Mutating a minibinder against a Loktanella DUF6314 protein

The target was a DUF6314 domain-containing protein from Loktanella, possibly a single domain of it: MAETKWTQGRSRDDFLGDWVLTRRIEDRHAGQAGLFEGTAQFVADGDSGAIYDESGLLHIGSAAPLKAERRYLYDFSGGMITIRFADGRDFIQFNPASVHQAVHACDPDAYRAHHDFSRWPQWHAVWTVTGPRKDYTMRTMWQRR

Its site lay across several strands and nearby loops, mixing aliphatic, aromatic and charged side chains.

The starting binder had 63 residues: MDKKITVTVEDEDTKKDKEVEITFRDDGIIAVKADNVNGLVEVEYDGKKIKLKLGPNFVLLIQ

Modelled complex:
Amino acid sequence: MAETKWTQGRSRDDFLGDWVLTRRIEDRHAGQAGLFEGTAQFVADGDSGAIYDESGLLHIGSAAPLKAERRYLYDFSGGMITIRFADGRDFIQFNPASVHQAVHACDPDAYRAHHDFSRWPQWHAVWTVTGPRKDYTMRTMWQRR
Amino acid sequence: MDKKITVTVEDEDTKKDKEVEITFRDDGIIAVKADNVNGLVEVEYDGKKIKLKLGPNFVLLIQ
Repeated sequence: MAETKWTQGRSRDDFLGDWVLTRRIEDRHAGQAGLFEGTAQFVADGDSGAIYDESGLLHIGSAAPLKAERRYLYDFSGGMITIRFADGRDFIQFNPASVHQAVHACDPDAYRAHHDFSRWPQWHAVWTVTGPRKDYTMRTMWQRR
Repeated sequence: MDKKITVTVEDEDTKKDKEVEITFRDDGIIAVKADNVNGLVEVEYDGKKIKLKLGPNFVLLIQ
């Protein structure tokens, strides 16, 4: 049950287009909570890739609202999802059918991510980041626009 | 009347200086362009100190 859905059901083309996202942030190092609300877009990049752009507004603590933007390069080849920074450096790679966390080590920080596609086209990711000056969890939920 | 500044921060991941562009918009929004930067930026605008914690996967504002 379920396992064959991931090997057969999700590909680069399934991600293309426009998304609305919310991201809840718990910053334990700074003792603050935040909410990011915005939009994202996947645009095809060659046969197996996509350019991911997100933009939105962050409210955290009592600070003025912060507009934040991010670009990542996604690659869907080989049955894996590889996420790279905009400059092409690898960030994380994971099997979308796996229940295990993906890990990115950026010594002294550790980045751990779990992606859940079981309620597609709604999907979510949980990032946990730990390090000497970082201790936060981000929970992002994407929905079709 | 938007005010744009560029600050330099040492990226903790590469140990190289990187530029961060901050726009203080007239509507009170602070826009930050700082992909791939891991570091702390402190700036002063309109008499207030603003601290940003920059990371590879998100920008966090701290006080």

All structures were computed, and every effect on binding was a judgment about a modelled interface rather than a measurement. Each round mutated the best design so far, called the reference.

1. The first mutation was Ile30→Trp, in binder strand 3. The isoleucine had rested on target Ala64 and Leu66, its backbone pairing with those of Pro65 and Lys67. The prediction was that this change would compromise binding, so the starting design remained the reference. The mutant could not be placed reliably, perhaps because the bulky indole disturbed the strand pairing.

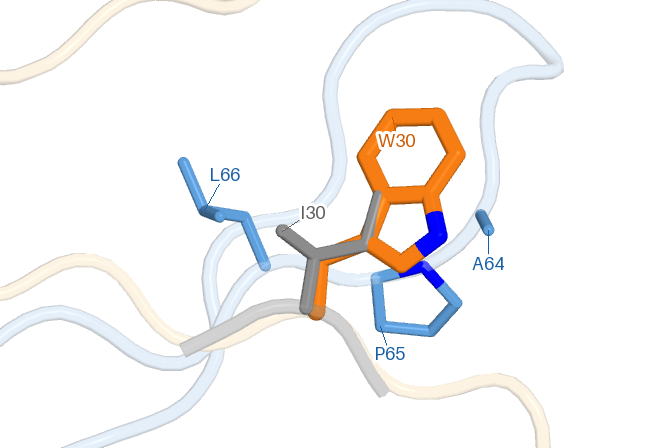
Ile30→Trp is shown with target Ala64, Pro65 and Leu66, the old side chain in gray, the new one in orange and the target residues in blue. Throughout, dashed lines are the polar contacts of just the one model drawn; a bond that most other predictions lack is treated as absent in the text.

2. Ala31→Glu changed the next binder residue, which had lain against target Lys67. This binder was predicted to outbind the reference by a wide margin, and replaced it. The glutamate still lay against Lys67, and their opposite charges may have helped, although no salt bridge appeared and target Glu69 was close. Contacts also shifted elsewhere, with binder Asn38 reaching target Cys106 and binder Leu40 reaching target Arg133.

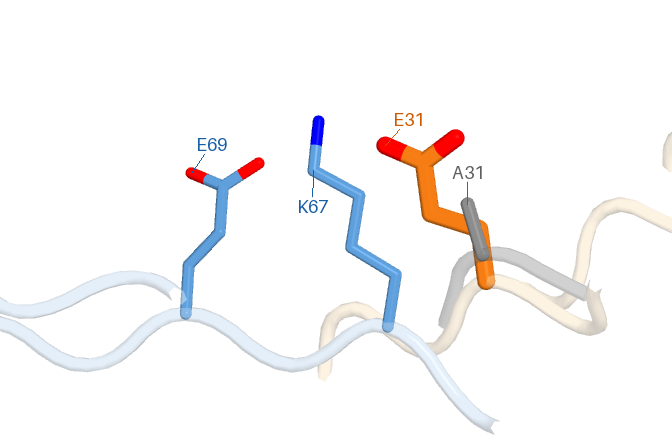
Ala31→Glu is shown with target Lys67 and Glu69.

3. Glu12→Arg and Asp13→Ala, in a binder loop, came with Lys15→Leu in strand 2. Glu12 had formed a salt bridge with target Arg133 beside Pro108 and Asp109, Asp13 had touched target Cys106, and Lys15 had grazed target Asp107. Modelled association seemed to deteriorate sharply, and the set was dropped. Arg12 bridged to target Asp109 instead, Ala13 kept only faint contact, and Leu15 found no lasting partner. Losing the Arg133 bridge may have mattered, but no mutation was tested alone.

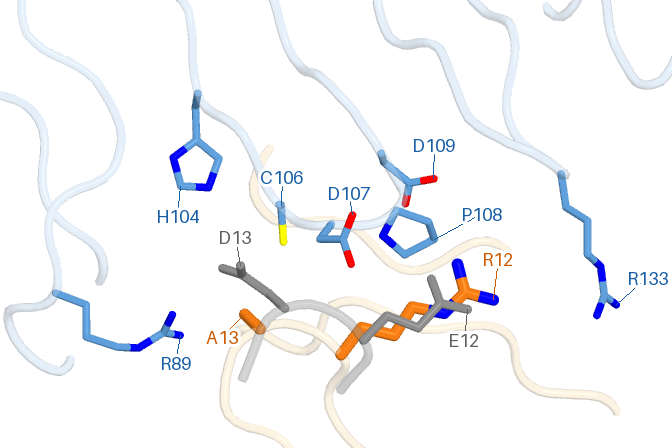
Glu12→Arg and Asp13→Ala are shown with target Arg89, His104, Cys106, Asp107, Pro108, Asp109 and Arg133.

4. Leu61→Gly, in binder strand 6, replaced a residue that had brushed target Gln32, Leu58 and Ile60. Binding was expected to suffer if this change were made, and the reference stood. Glycine stayed loosely near the same residues, so the local contacts explained little; its flexibility may have loosened the strand.

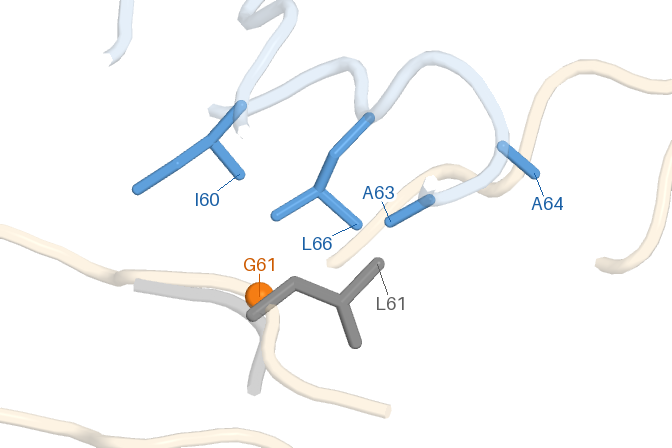
Leu61→Gly is shown with target Ile60, Ala63, Ala64 and Leu66.

5. Asn38→Phe altered a binder loop residue that had touched target Cys106 and hydrogen-bonded to Asp109, Tyr111 and Lys134. The mutant roughly matched the reference in predicted binding and was not kept. The ring settled among target Phe85, Phe91, His104, Cys106 and Tyr111, suggesting that new packing offset the lost hydrogen bonds.

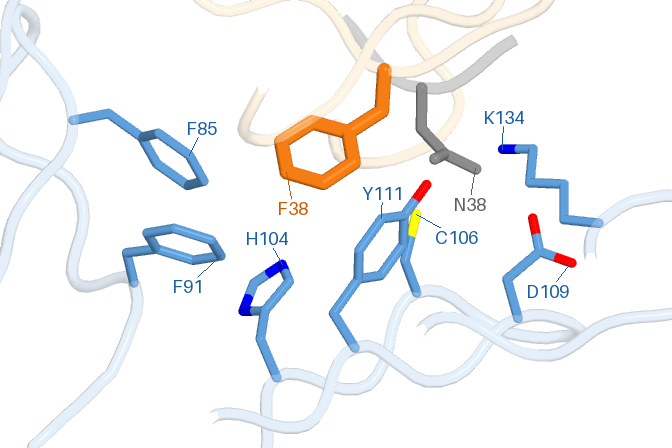
Asn38→Phe is shown with target Phe85, Phe91, His104, Cys106, Asp109, Tyr111 and Lys134.

6. Phe58→Asp changed a residue of binder strand 6 that had nestled against target Arg23, Phe36, Leu58 and Met138. Computed association appeared to weaken, so phenylalanine stayed. Of those partners, aspartate kept only Met138, though its backbone bonded to target Arg70. A small, charged group probably suited this largely nonpolar patch poorly.

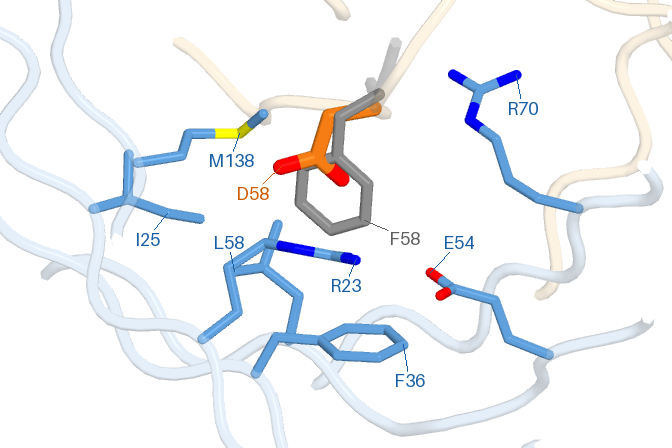
Phe58→Asp is shown with target Arg23, Ile25, Phe36, Glu54, Leu58, Arg70 and Met138.

7. Gly55→Asp in binder strand 5 was combined with Leu60→Tyr and Leu61→Pro in strand 6. The glycine backbone had bonded to target Arg70, while both leucines had skimmed target Leu58 and Ile60, and Leu61 also Gln32. Together the changes were predicted to improve binding, and all three entered the reference. Asp55 kept the backbone bond, adding a salt bridge to target Lys134 and hydrogen bonds to Tyr111 and Tyr136. Tyr60 hydrogen-bonded to target Asp27, while Pro61 made a backbone bond to target Gln32 and sat against Ile60, Ala63 and Leu66. Any of the three could have contributed.

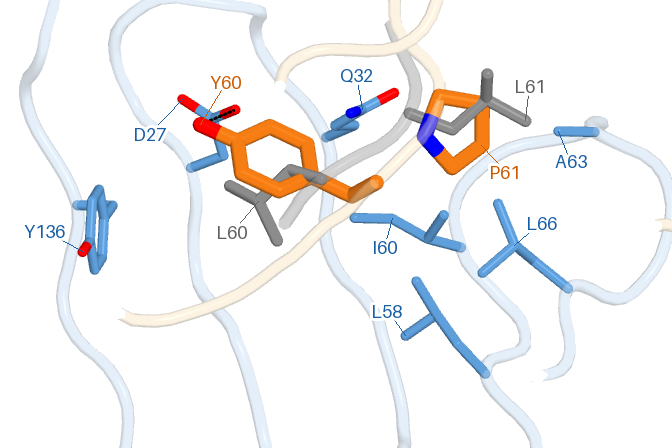
Leu61→Pro and Leu60→Tyr are shown with target Asp27, Gln32, Leu58, Ile60, Ala63, Leu66 and Tyr136.

8. Asp55→Tyr replaced the binder aspartate that had linked target Arg70, Tyr111, Lys134 and Tyr136. This binder fell far short of the reference in predicted binding and was discarded. No dependable bound arrangement emerged. A large neutral ring could not preserve the salt bridge and may have crowded the target tyrosines.

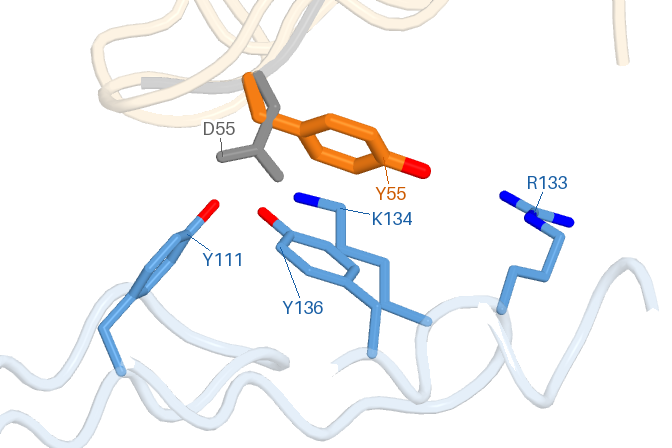
Asp55→Tyr is shown with target Tyr111, Arg133, Lys134 and Tyr136.

9. Glu31→Val revisited the binder position resting on target Lys67. Association seemed to decline steeply in the model, and glutamate was retained. Valine touched target Lys67 and Glu69, while binder Ile30 lost its backbone bond to target Pro65 and binder Val32 gained one to target Glu69. As with alanine here, the absence of negative charge was a plausible weakness.

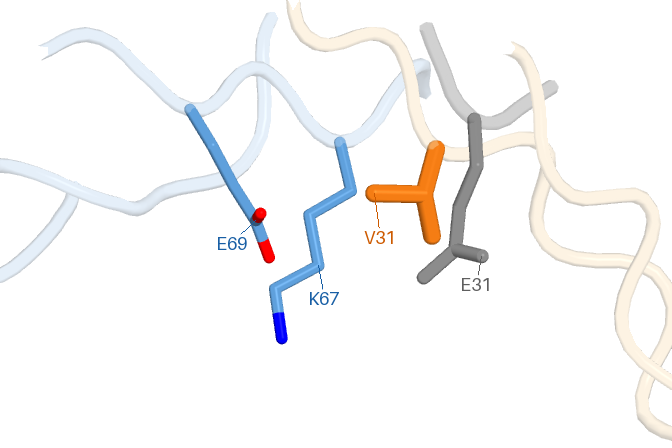
Glu31→Val is shown with target Lys67 and Glu69.

10. Asn57→Ser changed a binder loop residue that had fitted against target Phe91, Trp127 and Met138 and hydrogen-bonded to Tyr72 and Tyr136. By the prediction, binding would probably be impaired, so asparagine stayed. Serine preserved the hydrogen bonds but lost the packing, which suggested that filling the space mattered too.

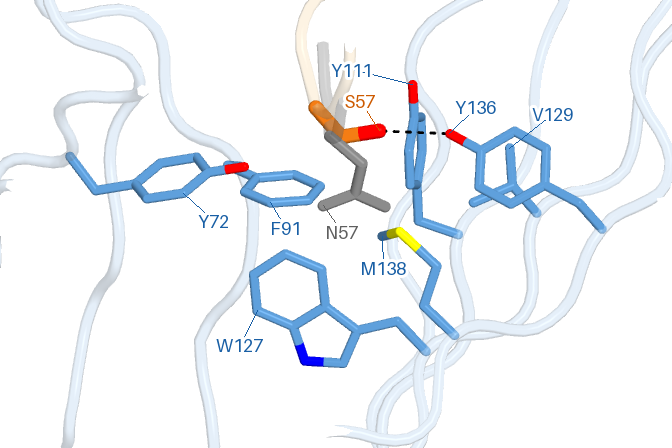
Asn57→Ser is shown with target Tyr72, Phe91, Tyr111, Trp127, Val129, Tyr136 and Met138.

11. Asp11→Met, Arg25→Leu and Glu31→Ile spanned binder strands 1 to 3. Asp11 had grazed target Arg89, Arg25 had sat near the similarly charged target Lys67, and Glu31 had touched that lysine. The mutant was computed to underperform the reference badly and was set aside. Its placement was uncertain. Losing Glu31 was a likely factor given round 9, though the three effects could not be separated.

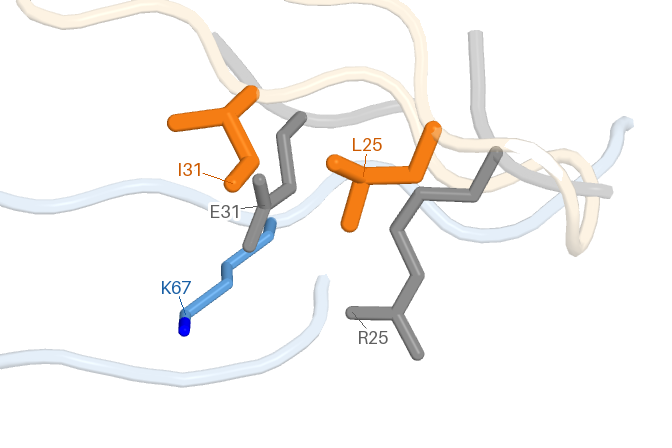
Glu31→Ile and Arg25→Leu are shown with target Lys67.

12. Ile29→Glu in binder strand 3 accompanied the loop mutations Asp35→Trp and Pro56→Ile. Ile29 had leaned on target Leu57, and Asp35 had brushed target Arg70 and Ala86. Pro56 had met target Phe85 and Tyr111, with a backbone bond to Tyr72. Predicted association seemed to worsen greatly, leaving the reference unchanged. Without a trustworthy model of the complex, the cause stayed unclear, although losing the nonpolar isoleucine or the rigid proline could have contributed.

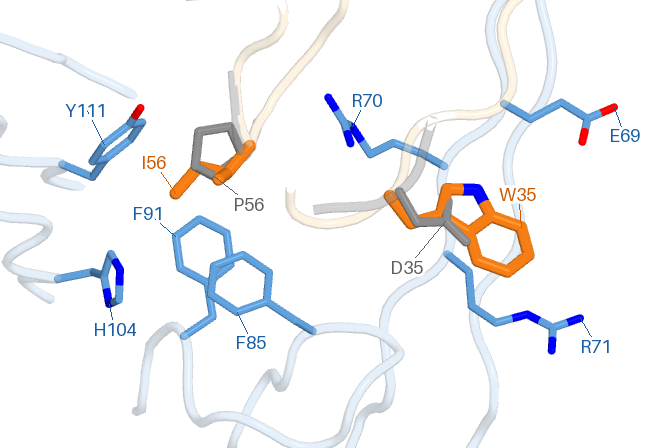
Pro56→Ile and Asp35→Trp are shown with target Glu69, Arg70, Arg71, Phe85, Phe91, His104 and Tyr111.

13. Ala34→His altered a binder loop residue whose backbone had hydrogen-bonded to target Arg70. Binding was expected to be severely compromised, and alanine was kept. Histidine lost that bond and only grazed Arg70, possibly because its bulk displaced the backbone.

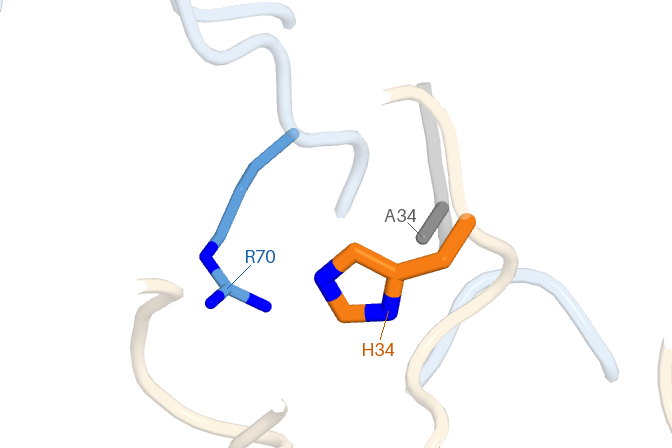
Ala34→His is shown with target Arg70.

14. Lys33→Asp reversed a charge in binder strand 3, where lysine had made slight contact with target Glu69. This binder trailed the reference by a long way in computed binding and was dropped. Aspartate had no consistent partner. The contacts hardly explained so large an effect, though repulsion from target Glu69 or binder Glu31 was possible.

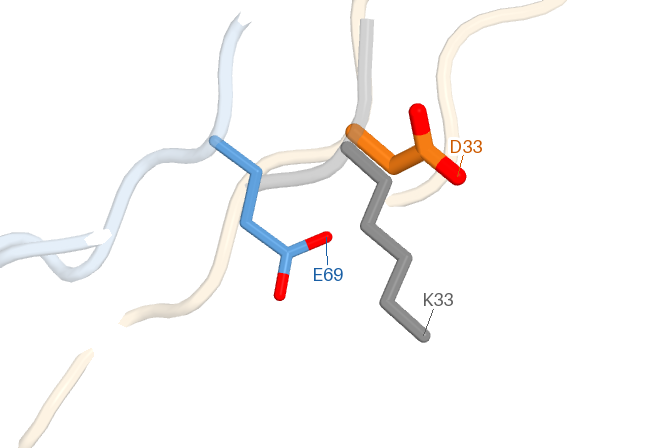
Lys33→Asp is shown with target Glu69.

15. Lys53→Gln, in binder strand 5, replaced a lysine that had just reached target Lys134. Modelled association seemed to improve, and the mutant became the reference. Gln53 and binder Asp55 both packed against Lys134, although binder Tyr60 lost its hold on target Asp27. Removing a positive charge beside the target lysine probably eased repulsion.

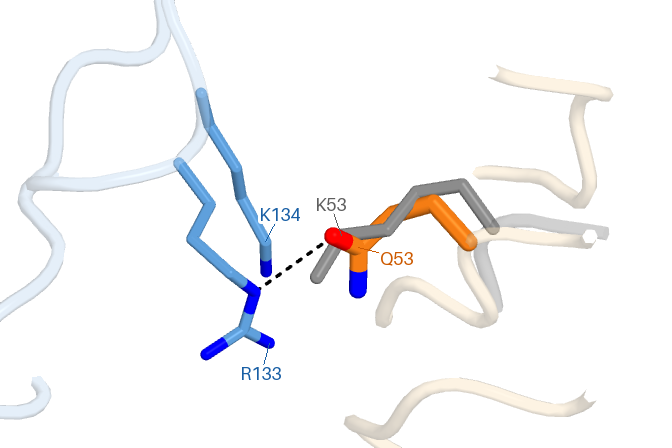
Lys53→Gln is shown with target Arg133 and Lys134.

16. Val43→Ile in binder strand 4 came with Gln53→Tyr and Pro56→Asp. Val43 had lacked a stable target contact, Gln53 had touched target Lys134, and Pro56 had lain among target Phe85, Phe91 and Tyr111. The combination would, by the prediction, greatly weaken binding, and it was not adopted. Ile43 stayed unengaged, Tyr53 moved onto target Arg133, and Asp56 added hydrogen bonds to target His104 and Tyr111. Placing a charge among aromatic rings may have cost more than those bonds repaid, but that mutation was not isolated.

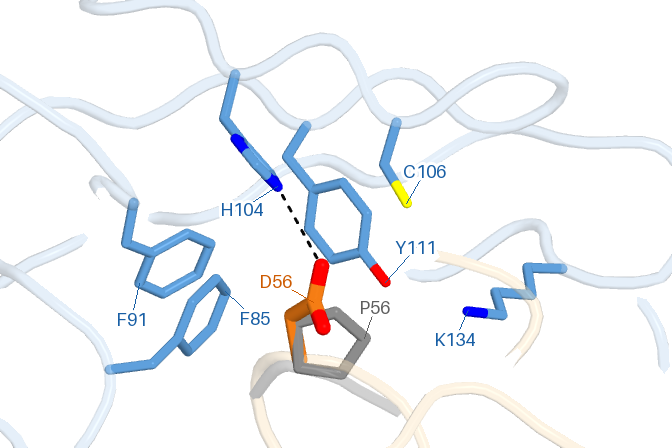
Pro56→Asp is shown with target Phe85, Phe91, His104, Cys106, Tyr111 and Lys134.

The best design was the one from round 15, carrying Ala31→Glu, Lys53→Gln, Gly55→Asp, Leu60→Tyr and Leu61→Pro. Its interface was modelled with confidence, and its predicted binding was far better than that of the starting binder.

Final sequence: MDKKITVTVEDEDTKKDKEVEITFRDDGIIEVKADNVNGLVEVEYDGKKIKLQLDPNFVYPIQ

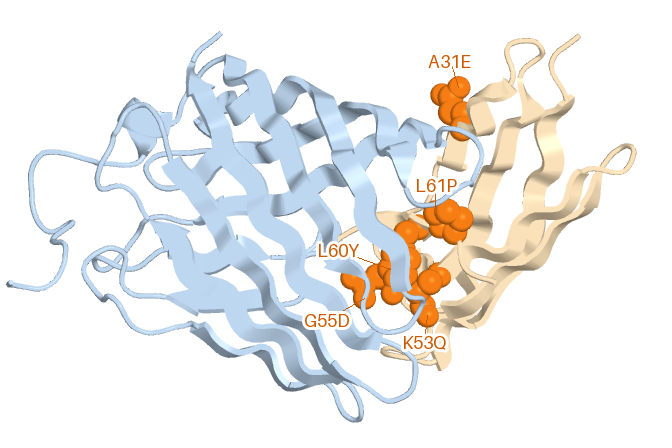
The whole final complex is shown with the target in pale blue, the binder in pale orange and the side chains that differ from the start as orange spheres.

The predictions favored an interface carried by two binder segments. In the first, strand 3 paired its backbone with target Pro65 and Lys67. It fared best with isoleucine rather than tryptophan at binder position 30, glutamate rather than a nonpolar residue at 31, lysine rather than aspartate at 33, and a small alanine just beyond the strand at 34.

In the second, binder positions 53 to 61, the predictions favored neutral glutamine at 53 and aspartate at 55, both beside target Lys134. Binder Pro56, Asn57 and Phe58 filled the neighboring aromatic and nonpolar surface, while Tyr60 and Pro61 were supported only as a set with Asp55. Outside these segments, position 38 accepted either hydrogen bonding or aromatic packing. The changes to avoid, by these predictions, were bulky rings at binder positions 30, 34 or 55, a shorter side chain at 57, glycine at 61, and a negative charge at 58 or, less certainly, at 56.